Mutating a nanobody against a bacterial SMI1/KNR4 family protein

The target is a bacterial SMI1/KNR4 family protein: MDFETFRKAIKKEKTEKPILFELEHDDIPTMKDVIAFHKQYQILLPEKYIQVLLNFGGGYFGYANIYSIDKDSYFFIFNHNPVKVENLLFIADNGCGDYYALRVDNNKCSDKIVFYEHESNTVQDTDFSDILEYLVKVGLHQQ

The starting nanobody, numbered sequentially along its chain: EVQLVESGGGLVQAGGSLRLSCVASGISLKEYPVAWYRQPPGNERDWVATILGDLEFYADSVKGRFTVSRDNAKNTLYLQMNSLEPEDTATYYCWDYENDIWGQGTLVTVSS

Folding the sequences together gives this model.
Amino acid sequence: MDFETFRKAIKKEKTEKPILFELEHDDIPTMKDVIAFHKQYQILLPEKYIQVLLNFGGGYFGYANIYSIDKDSYFFIFNHNPVKVENLLFIADNGCGDYYALRVDNNKCSDKIVFYEHESNTVQDTDFSDILEYLVKVGLHQQ
Amino acid sequence: EVQLVESGGGLVQAGGSLRLSCVASGISLKEYPVAWYRQPPGNERDWVATILGDLEFYADSVKGRFTVSRDNAKNTLYLQMNSLEPEDTATYYCWDYENDIWGQGTLVTVSS
Repeated sequence: MDFETFRKAIKKEKTEKPILFELEHDDIPTMKDVIAFHKQYQILLPEKYIQVLLNFGGGYFGYANIYSIDKDSYFFIFNHNPVKVENLLFIADNGCGDYYALRVDNNKCSDKIVFYEHESNTVQDTDFSDILEYLVKVGLHQQ
Repeated sequence: EVQLVESGGGLVQAGGSLRLSCVASGISLKEYPVAWYRQPPGNERDWVATILGDLEFYADSVKGRFTVSRDNAKNTLYLQMNSLEPEDTATYYCWDYENDIWGQGTLVTVSS
């Protein structure tokens, strides 16, 4: 999904269901905050993920969430990765102990979203090719 | 000492192109993030573009028109600006996050 399609989906949903955008979320980070995060943690989030943070912040997004780079936030991404699963970074959860995740290779995240199921310790593919599809389909209940 | 020197600014007509350079000394651009910012007349400095790792990031207002690149051998950061608009008129700076150092800036004026 491109970012302009994503903006249109948000604009439509804000008009129809504004309460979905009144849920708890972080303040909008600056590019200085993004650079600081990359330098400190040596991990590069996908461009579309960073764009979401720079425009909307982390936290609740409709019926979904997405973790943030603000280390003082409840939503801070490394508050939700207490057990390192090899080559995965948890970026969201379902509130039931399962996680949406990115595969990590050489400190670089892939765009495609996978699902970690805690009871079976399995990683499953999703139909979300990027974070924007996840947020629209899960967060906004759109196609 | 860390020093950043911008160049390549000038007067250009709308629709034109310019390429800015930021030559760094005292730091390696491969290891130390340096970003492009701009300050329109009478306004605050706004972020424009950054390379982080091997990914490029752009402010919405310049996406598709501007391209950031880095030459590690010359320790130089570039900003290719195409399809320039009067709203792009600003002093362009490069900024070193680690040391909080700005260059002197280079003025870009886009006329209608």

All structures and binding effects described here were predicted by computer, and none was measured.

The first design carried Leu55→Gln in the nanobody's CDR2, and the change was predicted to be tolerated, with no real gain or loss. Leucine had rested against Leu44 in a target loop, whereas glutamine made a hydrogen bond to the backbone of the target's Glu47. A polar contact may have roughly paid for a hydrophobic one. The starting sequence remained the current lead.

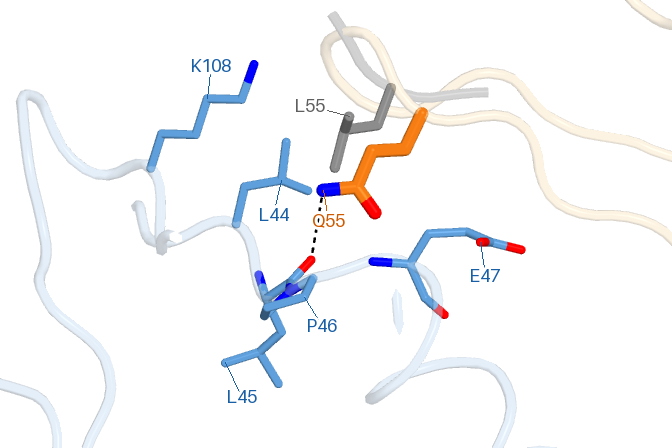
Leu55→Gln near the target's Leu44 and Glu47, with the old side chain in gray, the new one in orange and target residues in blue. The close-ups each come from a single predicted structure, whose polar contacts are dashed; the description keeps to bonds found in a majority of the models.

Leu52→Val + Asp54→Glu, both in CDR2, came out far behind in the prediction. In the lead, Leu52 lay against the target's His38 and Asp54 formed a salt bridge with its Lys108. The variant could not be placed reliably on the target. Shortening the leucine or lengthening the acid could each have spoiled the fit, and the pair did not reveal which mattered.

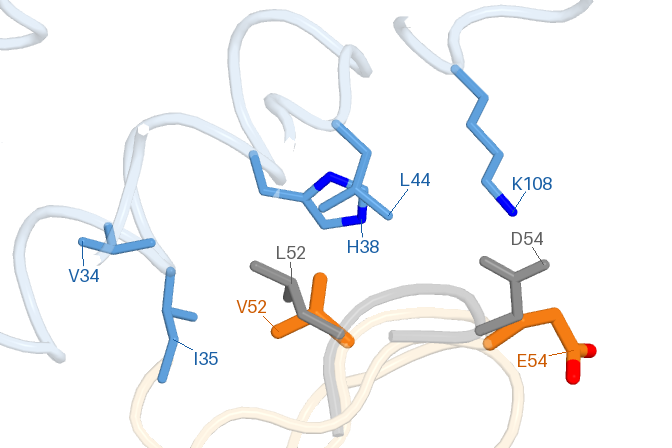
Leu52→Val + Asp54→Glu laid onto the earlier design's pose, with the target's His38, Leu44 and Lys108.

In CDR3, Tyr97→Leu ranked lower than the lead. The tyrosine had covered Ile35, Ala36 and Lys39 along a target helix, and with leucine the binding mode became uncertain. Leucine is hydrophobic but lacks a broad, flat ring, so hydrophobicity alone did not seem to be enough here.

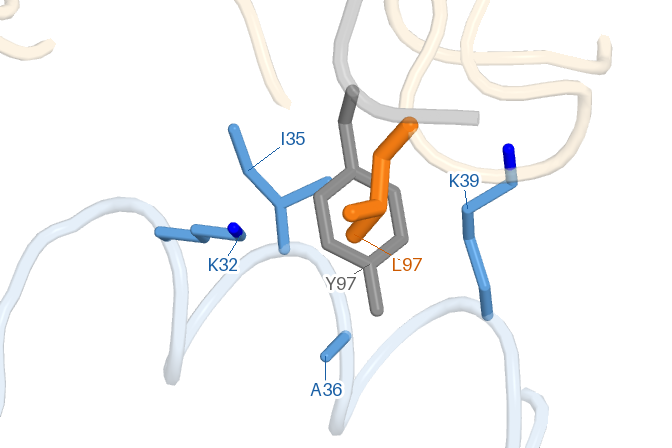
Tyr97→Leu beside the target's Lys32, Ile35, Ala36 and Lys39.

Ala35→Arg, in the nanobody's CDR1, was predicted to be severely damaging. The alanine had only grazed the target's Ile35, and the arginine variant gave no trustworthy complex. A long, charged side chain probably had neither room nor a suitable partner beside this hydrophobic part of the target.

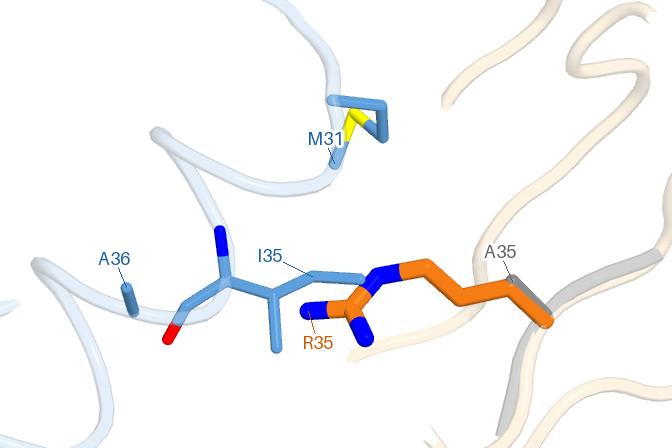
The nanobody's Ala35→Arg laid onto the earlier design's pose, near the target's Met31, Ile35 and Ala36.

With Tyr97→Val, the design fell behind in the prediction. As with leucine, no dependable pose replaced the one in which tyrosine met the target's Ile35, Ala36 and Lys39. Valine is short and branches close to the backbone, which likely left it unable to span that stretch of helix.

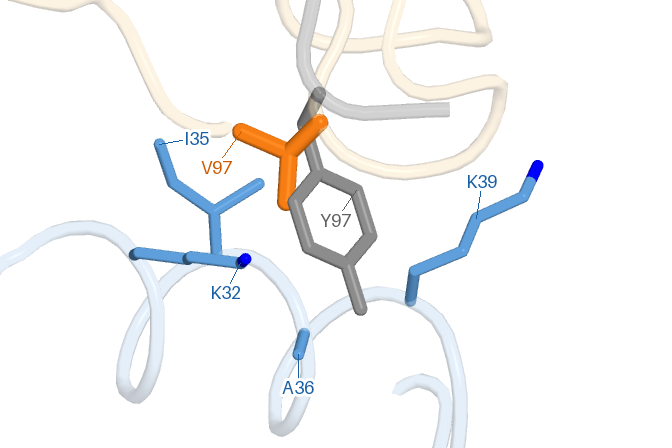
Tyr97→Val with the target's Lys32, Ile35, Ala36 and Lys39.

The next design combined Phe57→Trp in CDR2 with Tyr97→Gly in CDR3, and it ranked lower. Phe57 had sat against the target's Met31, Glu47 and Ile50, while Tyr97 held the patch around Ile35. One mutation enlarged a ring and the other removed a side chain entirely. The resulting pose was too uncertain to read, and neither mutation could be blamed alone.

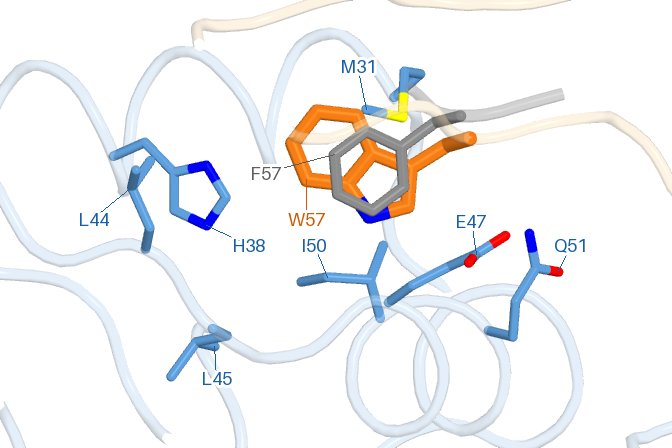
Phe57→Trp among target residues including Met31, Glu47 and Ile50.

Pro33→Val in CDR1 came out ahead in the prediction. Proline had touched the target's Ile35, and valine kept that contact while also reaching Lys39. Its branched side chain plausibly fitted better against the isoleucine and the hydrocarbon stem of the lysine. This design became the current lead, and Val33 was carried forward.

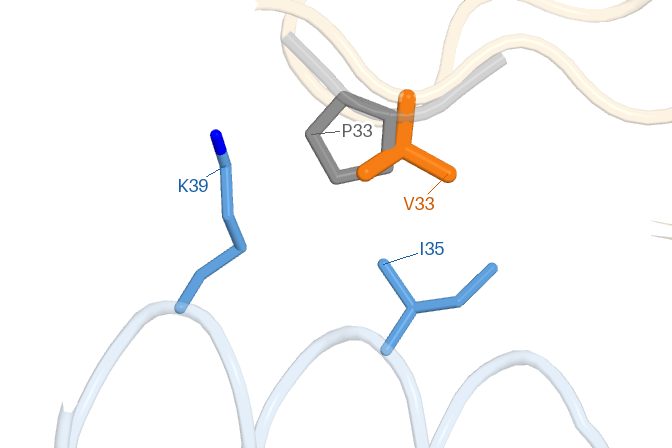
Pro33→Val next to the target's Ile35 and Lys39.

On that new background, Tyr97→Glu was predicted to be damaging. Tyrosine had been contacting the target's Lys32, Ile35, Ala36 and Lys39, but glutamate retained only Ile35 and Ala36. An acid might look attractive between lysines, yet it formed no salt bridge with either. The ring's surface apparently mattered more than a complementary charge.

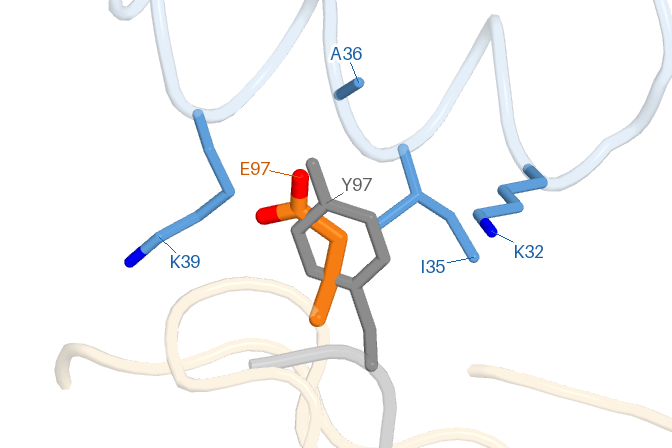
Tyr97→Glu facing the target's Lys32, Ile35, Ala36 and Lys39.

Val33→Ala ranked below the current lead. Where valine had sat snugly against the target's Ile35 and Lys39, alanine only brushed them. Taken with the proline comparison, this suggested that valine's advantage came from the space it filled, and that simply being rid of proline was not the whole story.

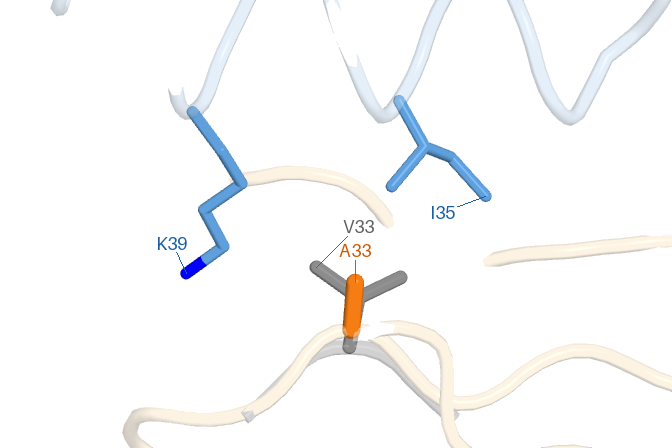
Val33→Ala beside the target's Ile35 and Lys39.

The prediction put Gly53→Phe, in CDR2, far behind. Glycine had made only glancing contact with the target's Leu44, and the phenylalanine variant had no convincing placement. A large ring may not have fitted there, or the loop may have needed a backbone shape that glycine adopts more easily than other residues.

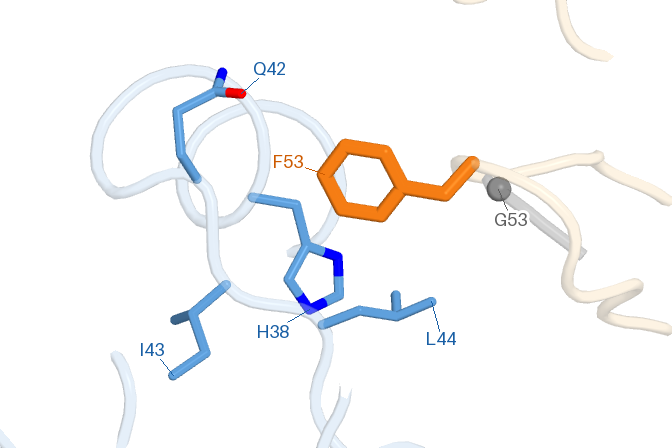
Gly53→Phe near the target's His38, Gln42, Ile43 and Leu44.

Glu98→Asp in CDR3 left the ranking essentially unchanged. Both acids formed a salt bridge with the target's Lys39, whose flexible side chain could presumably adjust to the shorter partner. The lead kept Glu98.

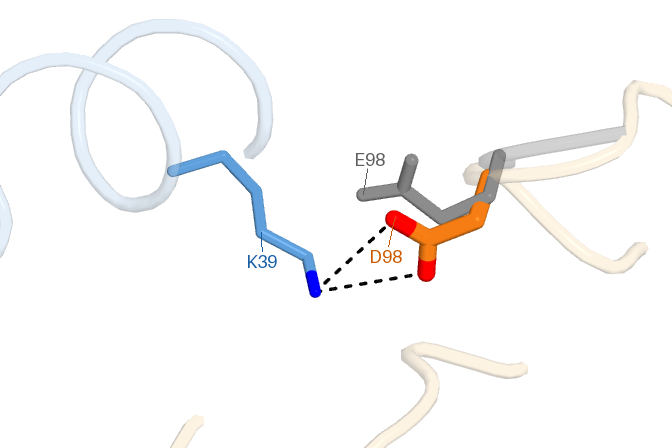
Glu98→Asp with the target's Lys39.

Tyr58→Ile in CDR2 + Tyr97→Val in CDR3 ranked far lower, and the complex could not be modelled with confidence. Tyr58 had been only lightly in touch with the target's Gln51, while Tyr97 had stretched from its Lys32 to its Lys39. Valine at 97 had already been unfavorable alone, but on an earlier lead, so the share owed to Tyr58→Ile remained unclear.

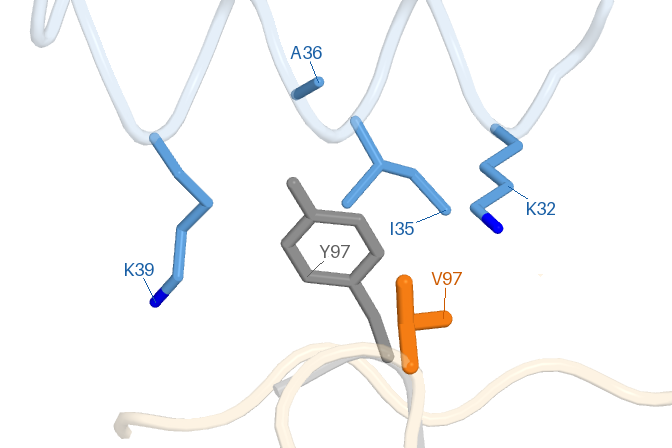
Tyr97→Val laid onto the earlier design's pose, with the target's Lys32, Ile35, Ala36 and Lys39.

Glu31→Asp in CDR1 + Leu55→Gln in CDR2 was predicted to be advantageous. The nanobody's residue 31 kept its backbone hydrogen bond to the target's Lys39. Leu55 had been touching the target's Leu44 and Glu47, and glutamine held on to Leu44 only. Nearby, the nanobody's Phe57 gained contact with Leu44, and its Tyr58 gained a backbone hydrogen bond with the target's Gln51.

CDR2 may therefore have settled more closely onto the target. However, Leu55→Gln had been neutral on the starting sequence and Glu31→Asp was never tried alone, so the credit belonged to the pair. Both were carried into the new lead.

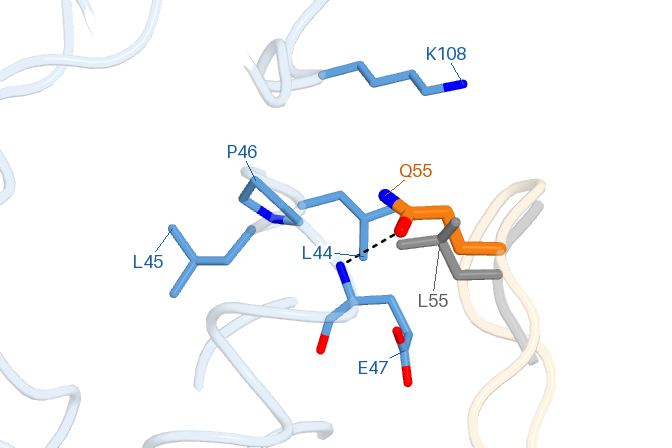
Leu55→Gln alongside the target's Leu44, Leu45, Pro46 and Glu47.

Tyr97→Asn came out well behind this lead in the prediction, by a large margin. Of tyrosine's contacts with the target's Ile35, Ala36 and Lys39, asparagine preserved only Ile35. The nanobody's Thr50 also traded its contact with the target's Met31 for one with Ile35. A small polar amide probably left much of the helix face uncovered, and the effect seemed to spread beyond the mutated site.

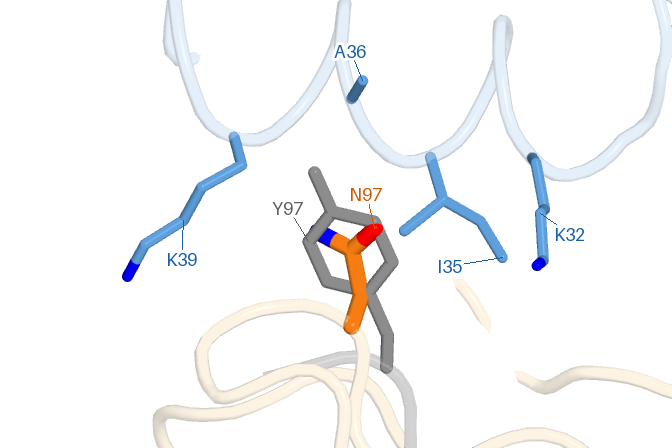
Tyr97→Asn against the target's Lys32, Ile35, Ala36 and Lys39.

Tried by itself, Phe57→Trp was predicted to be very damaging. Phenylalanine had been nestled among the target's Met31, Leu44, Glu47 and Ile50, and with tryptophan no credible pose emerged. The larger double ring was likely more than this site could accommodate.

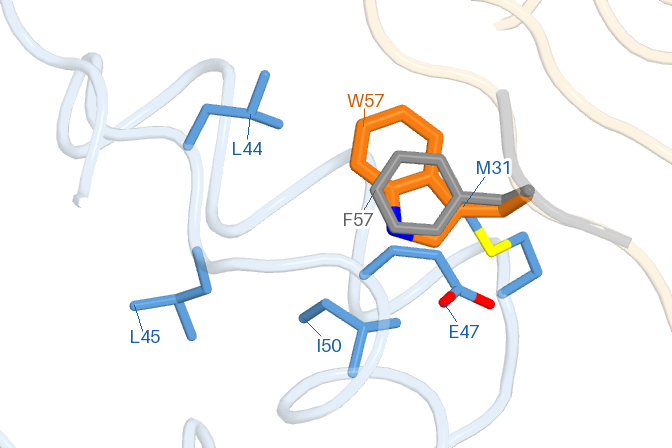
Phe57→Trp laid onto the earlier design's pose, with the target's Met31, Leu44, Glu47 and Ile50.

Phe57→Ile ranked higher than the lead. Isoleucine kept the hydrophobic contacts with the target's Met31 and Ile50 and gave up those with Leu44 and Glu47, while the nanobody's Gln55 gained a hydrogen bond to the backbone of the target's Leu45. A more compact side chain may have let CDR2 approach the target loop, which would also fit the result with tryptophan. Ile57 joined the current lead.

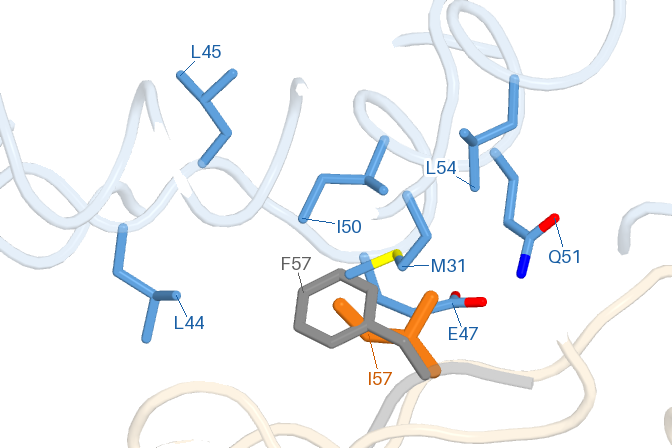
Phe57→Ile among target residues including Met31, Leu45 and Ile50.

Tyr97→His + Glu98→Arg, both in CDR3, fell far behind in the prediction and yielded no reliable pose. In the lead, Tyr97 lay on the target's Ile35 and Ala36, and Glu98 paired with its Lys39. Histidine offered a smaller, more polar ring, and arginine put a positive charge where an acid had faced the lysine. Either could have hurt, and their effects were not separated.

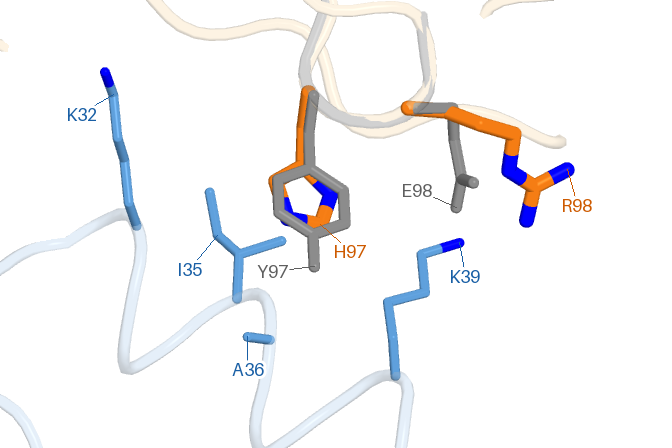
Tyr97→His + Glu98→Arg laid onto the earlier design's pose, near the target's Lys32, Ile35, Ala36 and Lys39.

The best design overall thus carried Glu31→Asp + Pro33→Val + Leu55→Gln + Phe57→Ile. It ranked far above the starting nanobody, and its interface was predicted with confidence.

Its sequence was: EVQLVESGGGLVQAGGSLRLSCVASGISLKDYVVAWYRQPPGNERDWVATILGDQEIYADSVKGRFTVSRDNAKNTLYLQMNSLEPEDTATYYCWDYENDIWGQGTLVTVSS

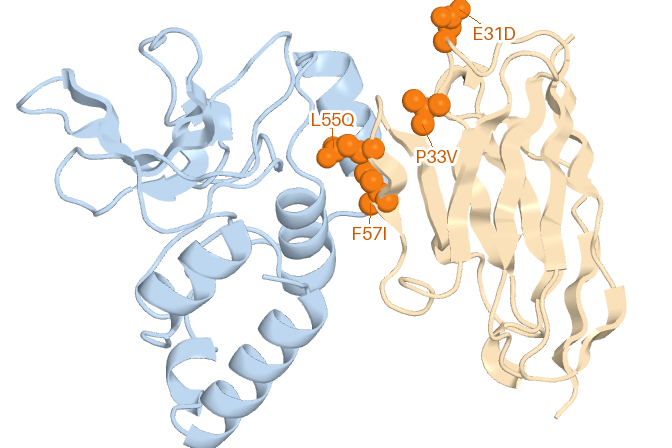
The whole final complex, with the target in pale blue, the nanobody in pale orange and the side chains that differ from the start as orange spheres.

For this target, the predictions favored close hydrophobic cover of the helix running from Met31 to Lys39. The nanobody's Tyr97 lay over the target's Ile35 and Ala36, and every design that replaced it ranked lower, whether the substitute was aliphatic, polar or acidic. Valine at nanobody position 33 suited Ile35 better than proline or alanine did. At position 57, facing the target's Met31 and Ile50, compact isoleucine was preferred to phenylalanine, and tryptophan fared much worse. The nanobody's Trp47 and Thr50 also met Met31, and its Trp95 met Lys32, though these were never varied.

Along the target's Leu44 to Glu47 stretch, the best model used the nanobody's Leu52 against His38 and Leu44, and Gln55 for hydrogen bonds to the backbone of Leu45 and Glu47, although glutamine alone had brought no gain. Tyr58 added a backbone hydrogen bond with the target's Gln51. Around these contacts, charges were matched. Either glutamate or aspartate at nanobody position 98 served for the target's Lys39, and the nanobody's Asp54, Asp60 and Lys63 paired with the target's Lys108, Arg7 and Glu47, respectively.

The predictions argued against losing Tyr97 and against putting bulky residues at the nanobody's Ala35, Gly53 or position 57. On the weaker evidence of paired mutations, they also favored keeping Leu52, Asp54 and Tyr58, and avoiding a positive charge at position 98.